# Editing a minibinder against a Rieske domain protein

The surface our binder covers is largely greasy: a tail rich in aromatic side chains, and a neighbouring proline-glycine loop. It belongs to a Rieske [2Fe-2S] domain protein from Sphingobacterium.

The target: MQWIEIPSQFLNKPEEIRLVKVPGLNFCLTKQDGAWVAFSEKCPHAGAPLSTGWCEEGRVICPYHRHAFSLKTGRGDPGQGNFVNLYPLKQDQGKWFVGIDKKWWQKLF

Our starting minibinder, 71 residues long: SEALFRRTAEMMIDLLENEPERRDETLDDMVLLFHLYGGPGRRELAEEAIAKIRARGIDVDLEDFRRRVLQ

Backbone model:
């Protein structure tokens, strides 16, 4: 697991779903029930950018076909058969980081 | 080491040329390579890589790549 800093500009509007682009990952970021949550950039159904959706009742709602995904588990609503990724986050000395798996070529370094 | 960095970057440029269906993934990996291992000379190394990609005629968005390396 490697930790990539989230630029502070993406933390200034916690009520919005922000598309964050960091080296190695593009992802959505929002604050839910007092906690930051990071999840997939695109809906697994049709590839819609989830940053254009909205949140309700602990779920993100895709704007295209109203697929919904739990922000606690990443699982789609019953009957959908799909999921989004939830990415780990940590805070260290006032800065926030998203966790991504190391790439295969990084073992050379 | 700079030699290892350059060899890894060259391998990724080869992938851009030879595996066009994976170009977005390869470019993302290149941005990460430069961010993690490019060091103080990251911009100059990026321009070197861009020149090599352009010389091979590889159809990718090099201005987007340059911007992402500097983010």
């Amino acid at each position: 697991m490697q930790w990539i800093e989230i630029p502070s500009q993406f933390l200034n509007k916690p009520e919005e779903i922000r598309l964050v682009k960091v080296p190695g990952l593009n992802f959505c970021l929002t604050k839910q029930d007092g906690a930051w949550v990071a999840f997939s950039e695109k809906c697994p159904h049709a590839g819609a950018p989830l940053s254009t959706g909205w949140c309700e009742e602990g779920r993100v709602i895709c704007p295209y076909h109203r697929h919904a995904f739990s922000l606690k588990t990443g699982r789609g609503d019953p009957g959908q058969g799909n999921f989004v990724n939830l990415y780990p986050l940590k805070q260290d000395q006032g800065k926030w980081f998203v966790g991504i798996d190391k790439k295969w070529w990084q073992k050379l370094f | 080491s700079e030699a290892l960095f350059r060899r890894t970057a060259e391998m990724m440029i080869d992938l851009l040329e030879n595996e066009p269906e994976r170009r977005d993934e390869t470019l993302d990996d290149m941005v990460l390579l430069f961010h993690l291992y490019g060091g103080p000379g990251r911009r100059e190394l990026a321009e070197e890589a861009i020149a090599k990609i352009r010389a091979r005629g590889i159809d990718v968005d090099l201005e987007d790549f340059r911007r992402r390396v500097l983010q």

The binder's first two helices meet the target's tail, Lys103 to Phe109, and helix 2 also reaches the target's loop at Pro23 and Gly24. Every structure and every verdict on binding here comes from computation, with nothing measured. Each step edits the incumbent, our best binder so far.

## 1. M12E and D29V

Binder Met12, in helix 1, rests against target Trp105. So does Asp29 in helix 2, which also hydrogen-bonds to it and forms a salt bridge with target Lys103. Predicted affinity is lower, and the binder cannot be placed reliably. Adding charge beside the ring and removing the bridge are both plausible causes.

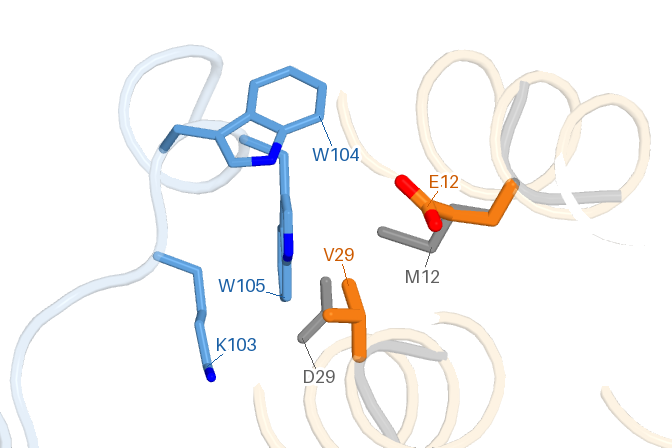
D29V and M12E overlaid on the earlier pose, with old side chains gray, new ones orange, and target Lys103, Trp104 and Trp105 blue. Throughout, dashed lines are the polar contacts of just the one model drawn; the text goes by what most predictions agree on, which may be fewer bonds.

## 2. M11S, M12W and V31M

Binder Met11, Met12 and Val31 touch target Trp104, Trp105 and Pro23, respectively. The variant has lower predicted affinity and no dependable placement. Serine may cover too little, or the larger replacements may crowd the interface.

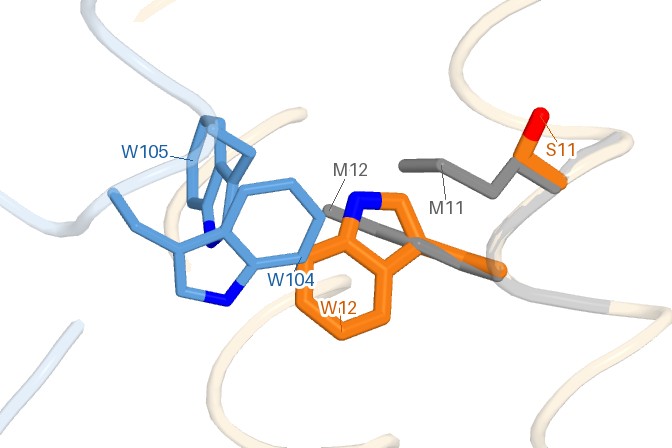
M12W and M11S on the earlier pose, beside target Trp104 and Trp105.

## 3. L33M and L36E

In helix 2, Leu33 lies against target Trp105 and Phe109, while Leu36 grazes target Gln2, Ile4 and Gln106. Predicted affinity is about level, so the incumbent stays. The binder moves, but Met33 keeps both aromatic partners, suggesting that methionine can do leucine's job.

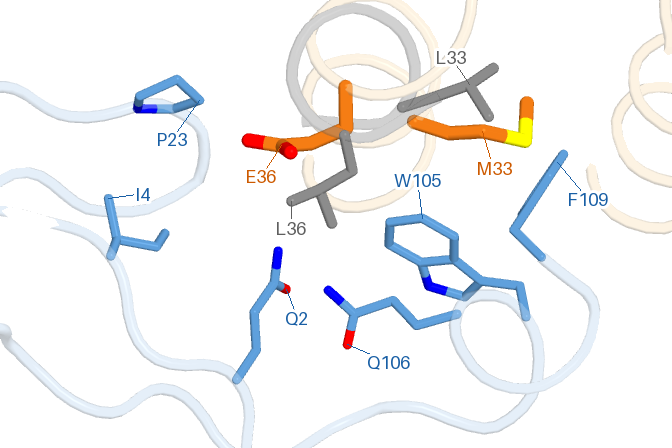
L33M and L36E with target Gln2, Ile4, Pro23, Trp105, Gln106 and Phe109.

## 4. D29L and L33F

These edits replace Asp29, bonded to target Lys103 and Trp105, and Leu33, against target Trp105 and Phe109. Predicted affinity drops, leaving the arrangement uncertain. Leucine cannot make aspartate's polar bonds, and phenylalanine may be too bulky.

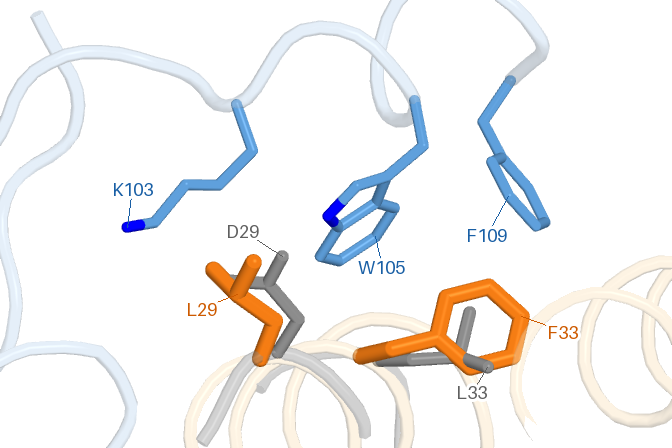
D29L and L33F on the earlier pose, near target Lys103, Trp105 and Phe109.

## 5. L4F and L32K

Binder Leu4 meets target Leu108 and Phe109; binder Leu32 spans target Pro23, Gly24, Lys103 and Trp105. We get lower predicted affinity and no trustworthy complex. Perhaps the new lysine repels target Lys103, though the added ring could also interfere.

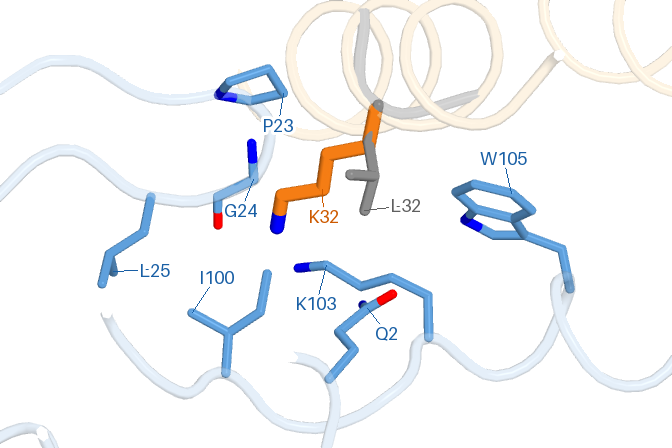
L32K on the earlier pose, among target residues including Pro23, Gly24, Lys103 and Trp105.

## 6. T8V, L36M and Y37L

Binder Thr8 touches target Phe109, Leu36 skims the interface edge, and Tyr37 contacts target Trp105 and Phe109 while hydrogen-bonding to Gln106. Predicted affinity hardly changes, and the edits are left behind. In the repositioned binder, Val8 keeps its partner, Leu37 disengages and Met36 takes over both rings, possibly compensating.

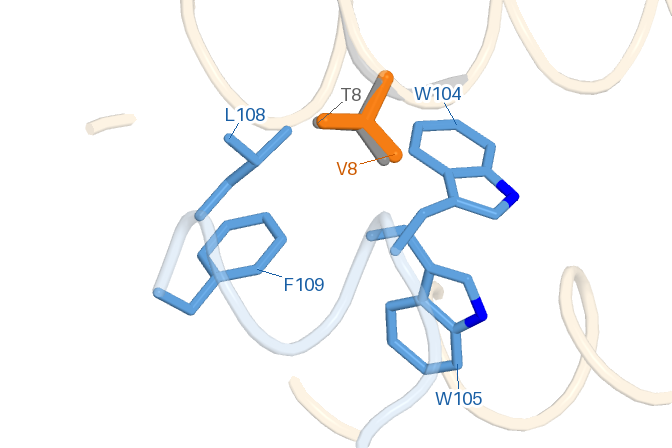
T8V with target Trp104, Trp105, Leu108 and Phe109, the old binder overlaid on the new pose.

## 7. L32E and L36E

Glutamates replace binder Leu32, between the target's loop and tail, and the peripheral Leu36. With predicted affinity similar, the incumbent remains. Glu32 leaves the loop but touches target Trp105 and hydrogen-bonds to Gln106, while Glu36 has no lasting partner. Helix 1 shifts against target Trp104, which may offset the losses.

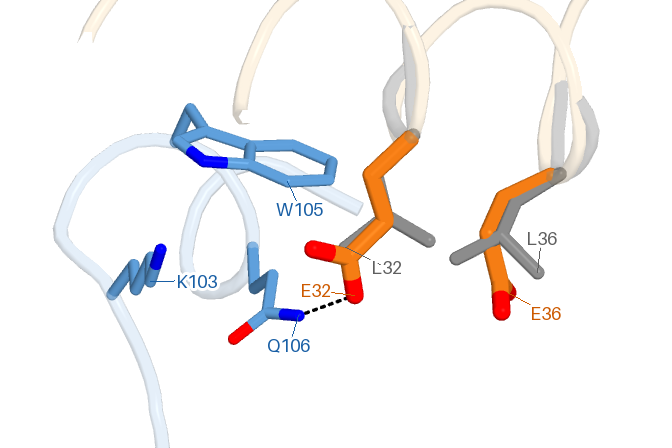
L32E and L36E with target Lys103, Trp105 and Gln106, both binders in the new pose.

## 8. L32M and L33D

Binder Leu32 and Leu33 share target Trp105, with Leu33 also covering target Phe109. Here predicted affinity is lower, and no clear binding mode emerges. Burying aspartate against aromatic rings is probably costly, although that edit is not tested alone.

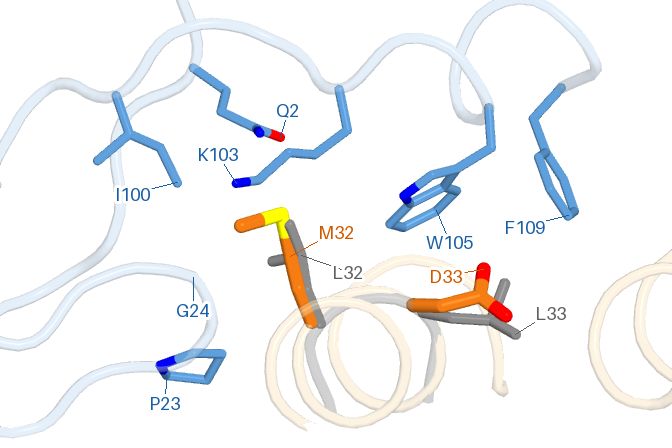
L32M and L33D on the earlier pose, with target residues including Pro23, Trp105 and Phe109.

## 9. L32Q and L36E

We return to binder Leu32, spanning loop and tail, and Leu36 at the rim. Predicted affinity is essentially unchanged, so neither edit is kept. Gln32 retains only target Trp105, and Glu36 remains marginal. As the binder resettles, its Met12 and Leu15 reach target Trp104, perhaps compensating again.

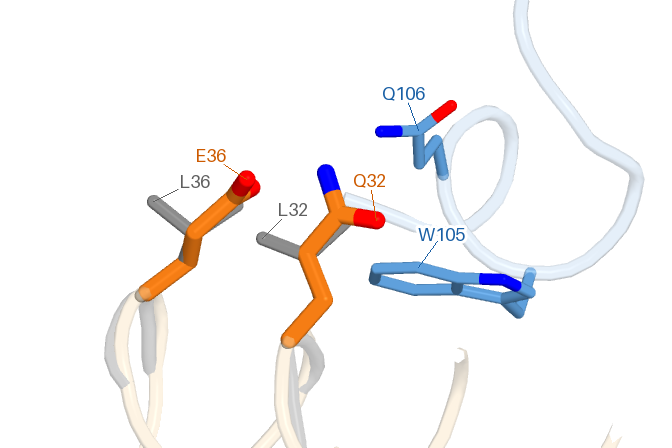
L32Q and L36E with target Trp105 and Gln106, both binders in the new pose.

## 10. L4E, L32V and L36M

Binder Leu4 covers target Leu108 and Phe109, Leu32 links loop and tail, and Leu36 makes only glancing contact. Predicted affinity falls, with the complex unresolved. Glutamate may suit the greasy tail poorly, and valine has less reach and favors helices less than leucine.

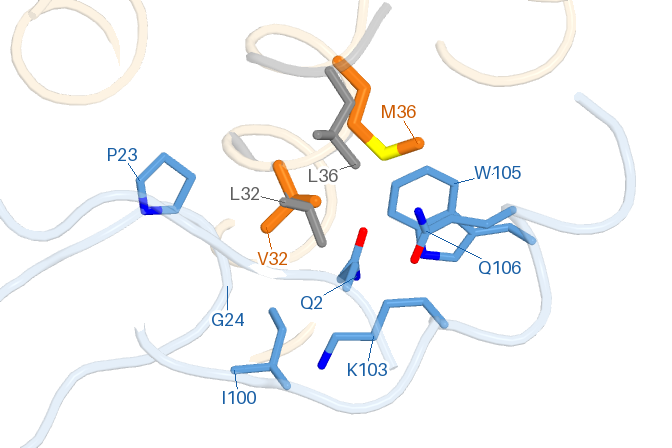
L32V and L36M on the earlier pose, with target residues including Pro23, Trp105 and Gln106.

## 11. M12R, L36G and Y37R

Binder Met12 and Tyr37 both lean on target Trp105, with Leu36 at the margin. The result is lower predicted affinity, without a credible placement. The arginines may be unwelcome near target Lys103, and glycine may loosen helix 2.

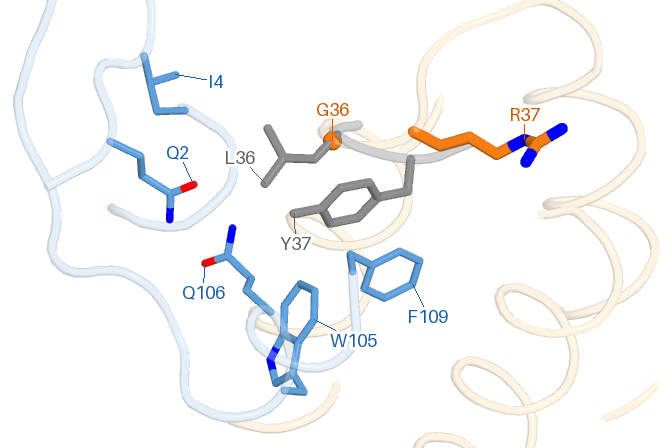
Y37R and L36G on the earlier pose, with target Gln2, Ile4, Trp105, Gln106 and Phe109.

## 12. D29P, L33I and Y37I

Asp29, Leu33 and Tyr37 line one face of helix 2, all touching target Trp105. Predicted affinity comes out lower, and the new contacts are uncertain. Proline and two beta-branched residues could strain the helix, besides removing polar bonds to the target.

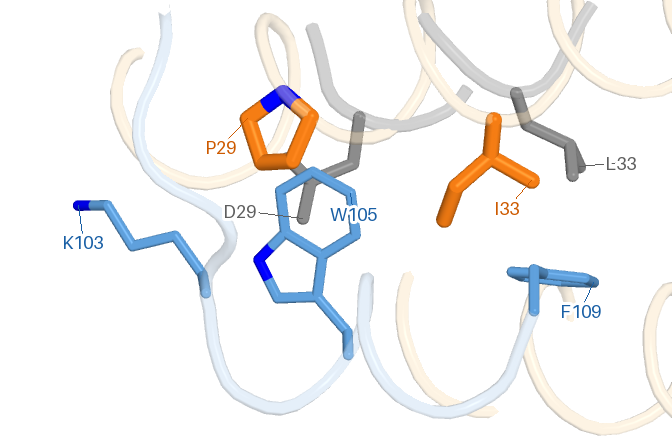
L33I and D29P with target Lys103, Trp105 and Phe109.

## 13. L33M and H35Y

Still in the starting binder, Leu33 contacts target Trp105 and Phe109, and His35 touches target Pro23. Predicted affinity is far higher, and this becomes the incumbent. Met33 holds both rings, while Tyr35 meets target Pro23 and Ile4. Binder Phe5 also gains target Phe109. Since L33M brings no gain alongside L36E in step 3, tyrosine's broader ring is a tempting explanation, but neither edit is isolated.

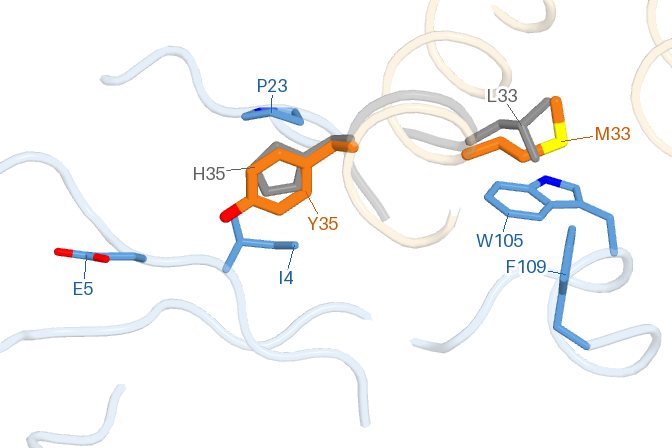
L33M and H35Y with target Ile4, Glu5, Pro23, Trp105 and Phe109.

## 14. T8L, D64E and R68L

Binder Thr8 touches target Phe109, whereas Asp64 and Arg68, in helix 4, have no consistent partners. Predicted affinity rises, and all three edits carry forward. Leu8 keeps target Phe109, Glu64 forms a salt bridge with target Lys21, and Leu68 settles against target Lys21 and Val22. Engaging this strand may explain the gain, as may a greasier residue at position 8.

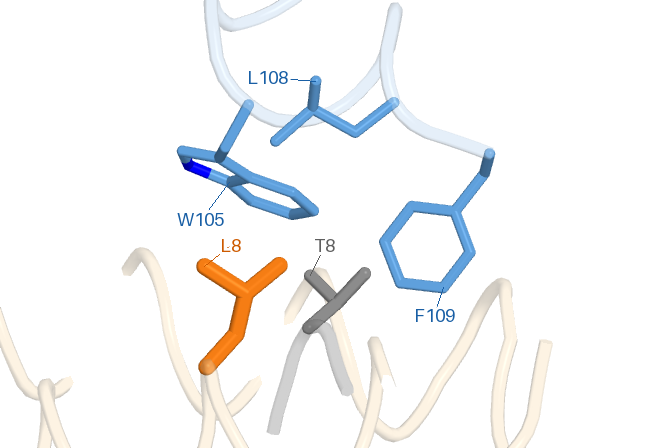
T8L with target Trp105, Leu108 and Phe109.

## 15. D28N and L68Y

Asp28, in helix 2, only brushes target Gly24; binder Leu68 sits on target Lys21 and Val22. Higher predicted affinity makes this the new incumbent. Asn28 nestles against target Gly24, their backbones hydrogen-bonding. Tyr68 spreads over target Pro7, Lys21, Val22 and Pro23 and hydrogen-bonds to the Lys21 backbone. A neutral amide may let the loop approach, while tyrosine offers both a broad face and a polar tip.

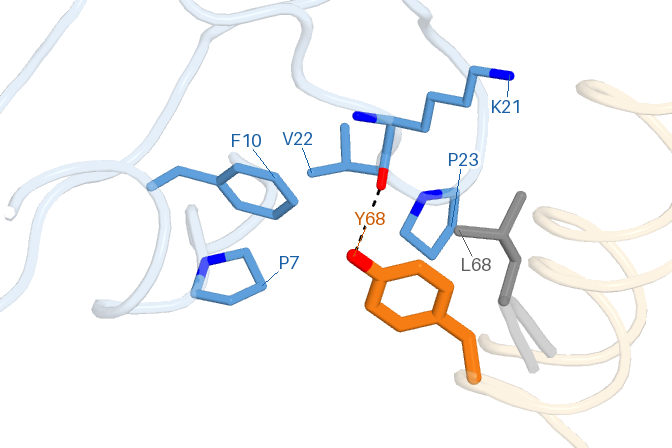
L68Y with target Pro7, Phe10, Lys21, Val22 and Pro23.

## 16. N28D, M33L and Y37L

Binder Asn28 holds target Gly24, Met33 and Tyr37 share target Trp105 and Phe109, and Tyr37 bonds to target Gln106. Predicted affinity is far lower, so the incumbent stands. Asp28 scarcely reaches the loop, Leu33 loses target Phe109, and Leu37 keeps both rings but loses the hydrogen bond. Binder Asp29 also releases target Trp105. Y37L is tolerated in step 6, alongside Met36, so the cost probably depends on the combination.

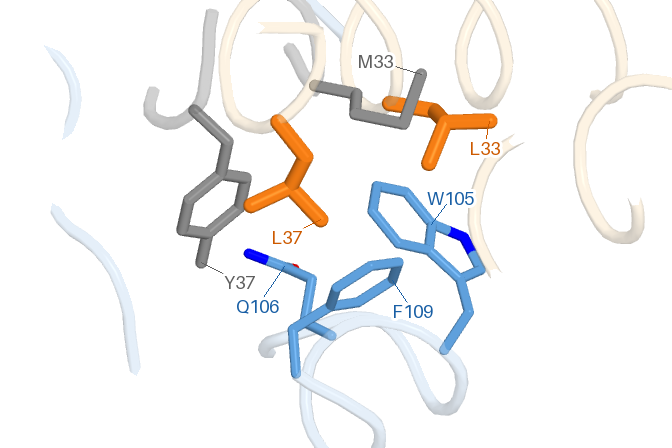
Y37L and M33L with target Trp105, Gln106 and Phe109.

## What this target wants

The best design comes from step 15, with predicted affinity far higher than at the start. It carries T8L, D28N, L33M, H35Y, D64E and R68Y.

Its sequence: SEALFRRLAEMMIDLLENEPERRDETLNDMVLMFYLYGGPGRRELAEEAIAKIRARGIDVDLEEFRRYVLQ

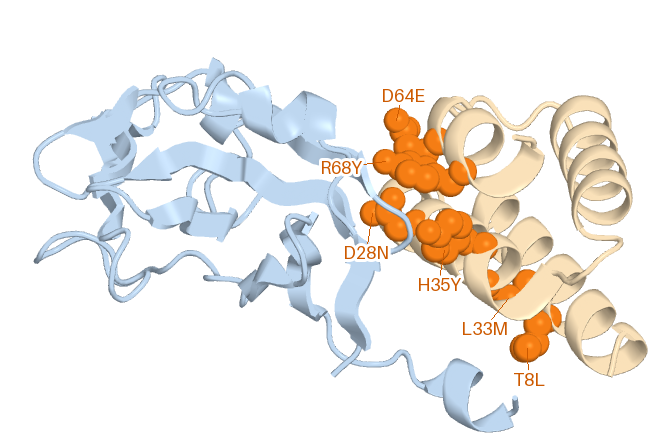
The final complex, target pale blue and binder pale orange, with changed side chains as orange spheres.

The predictions favor hydrophobic side chains at binder positions 4, 5, 8, 11, 12 and 33, covering target Trp104, Trp105, Leu108 and Phe109. Beside them, they favor keeping Asp29 for target Lys103 and Tyr37 for target Gln106. Binder Leu32 links tail and loop, although glutamate or glutamine is tolerated there alongside L36E.

Around the target's Lys21 to Gly24, they favor binder tyrosines at 35 and 68, asparagine at 28 and glutamate at 64, each supported only in combination with other edits.

They disfavor combinations that remove binder Asp29, put charge at 4, 12 or 33, or bring proline or glycine into helix 2.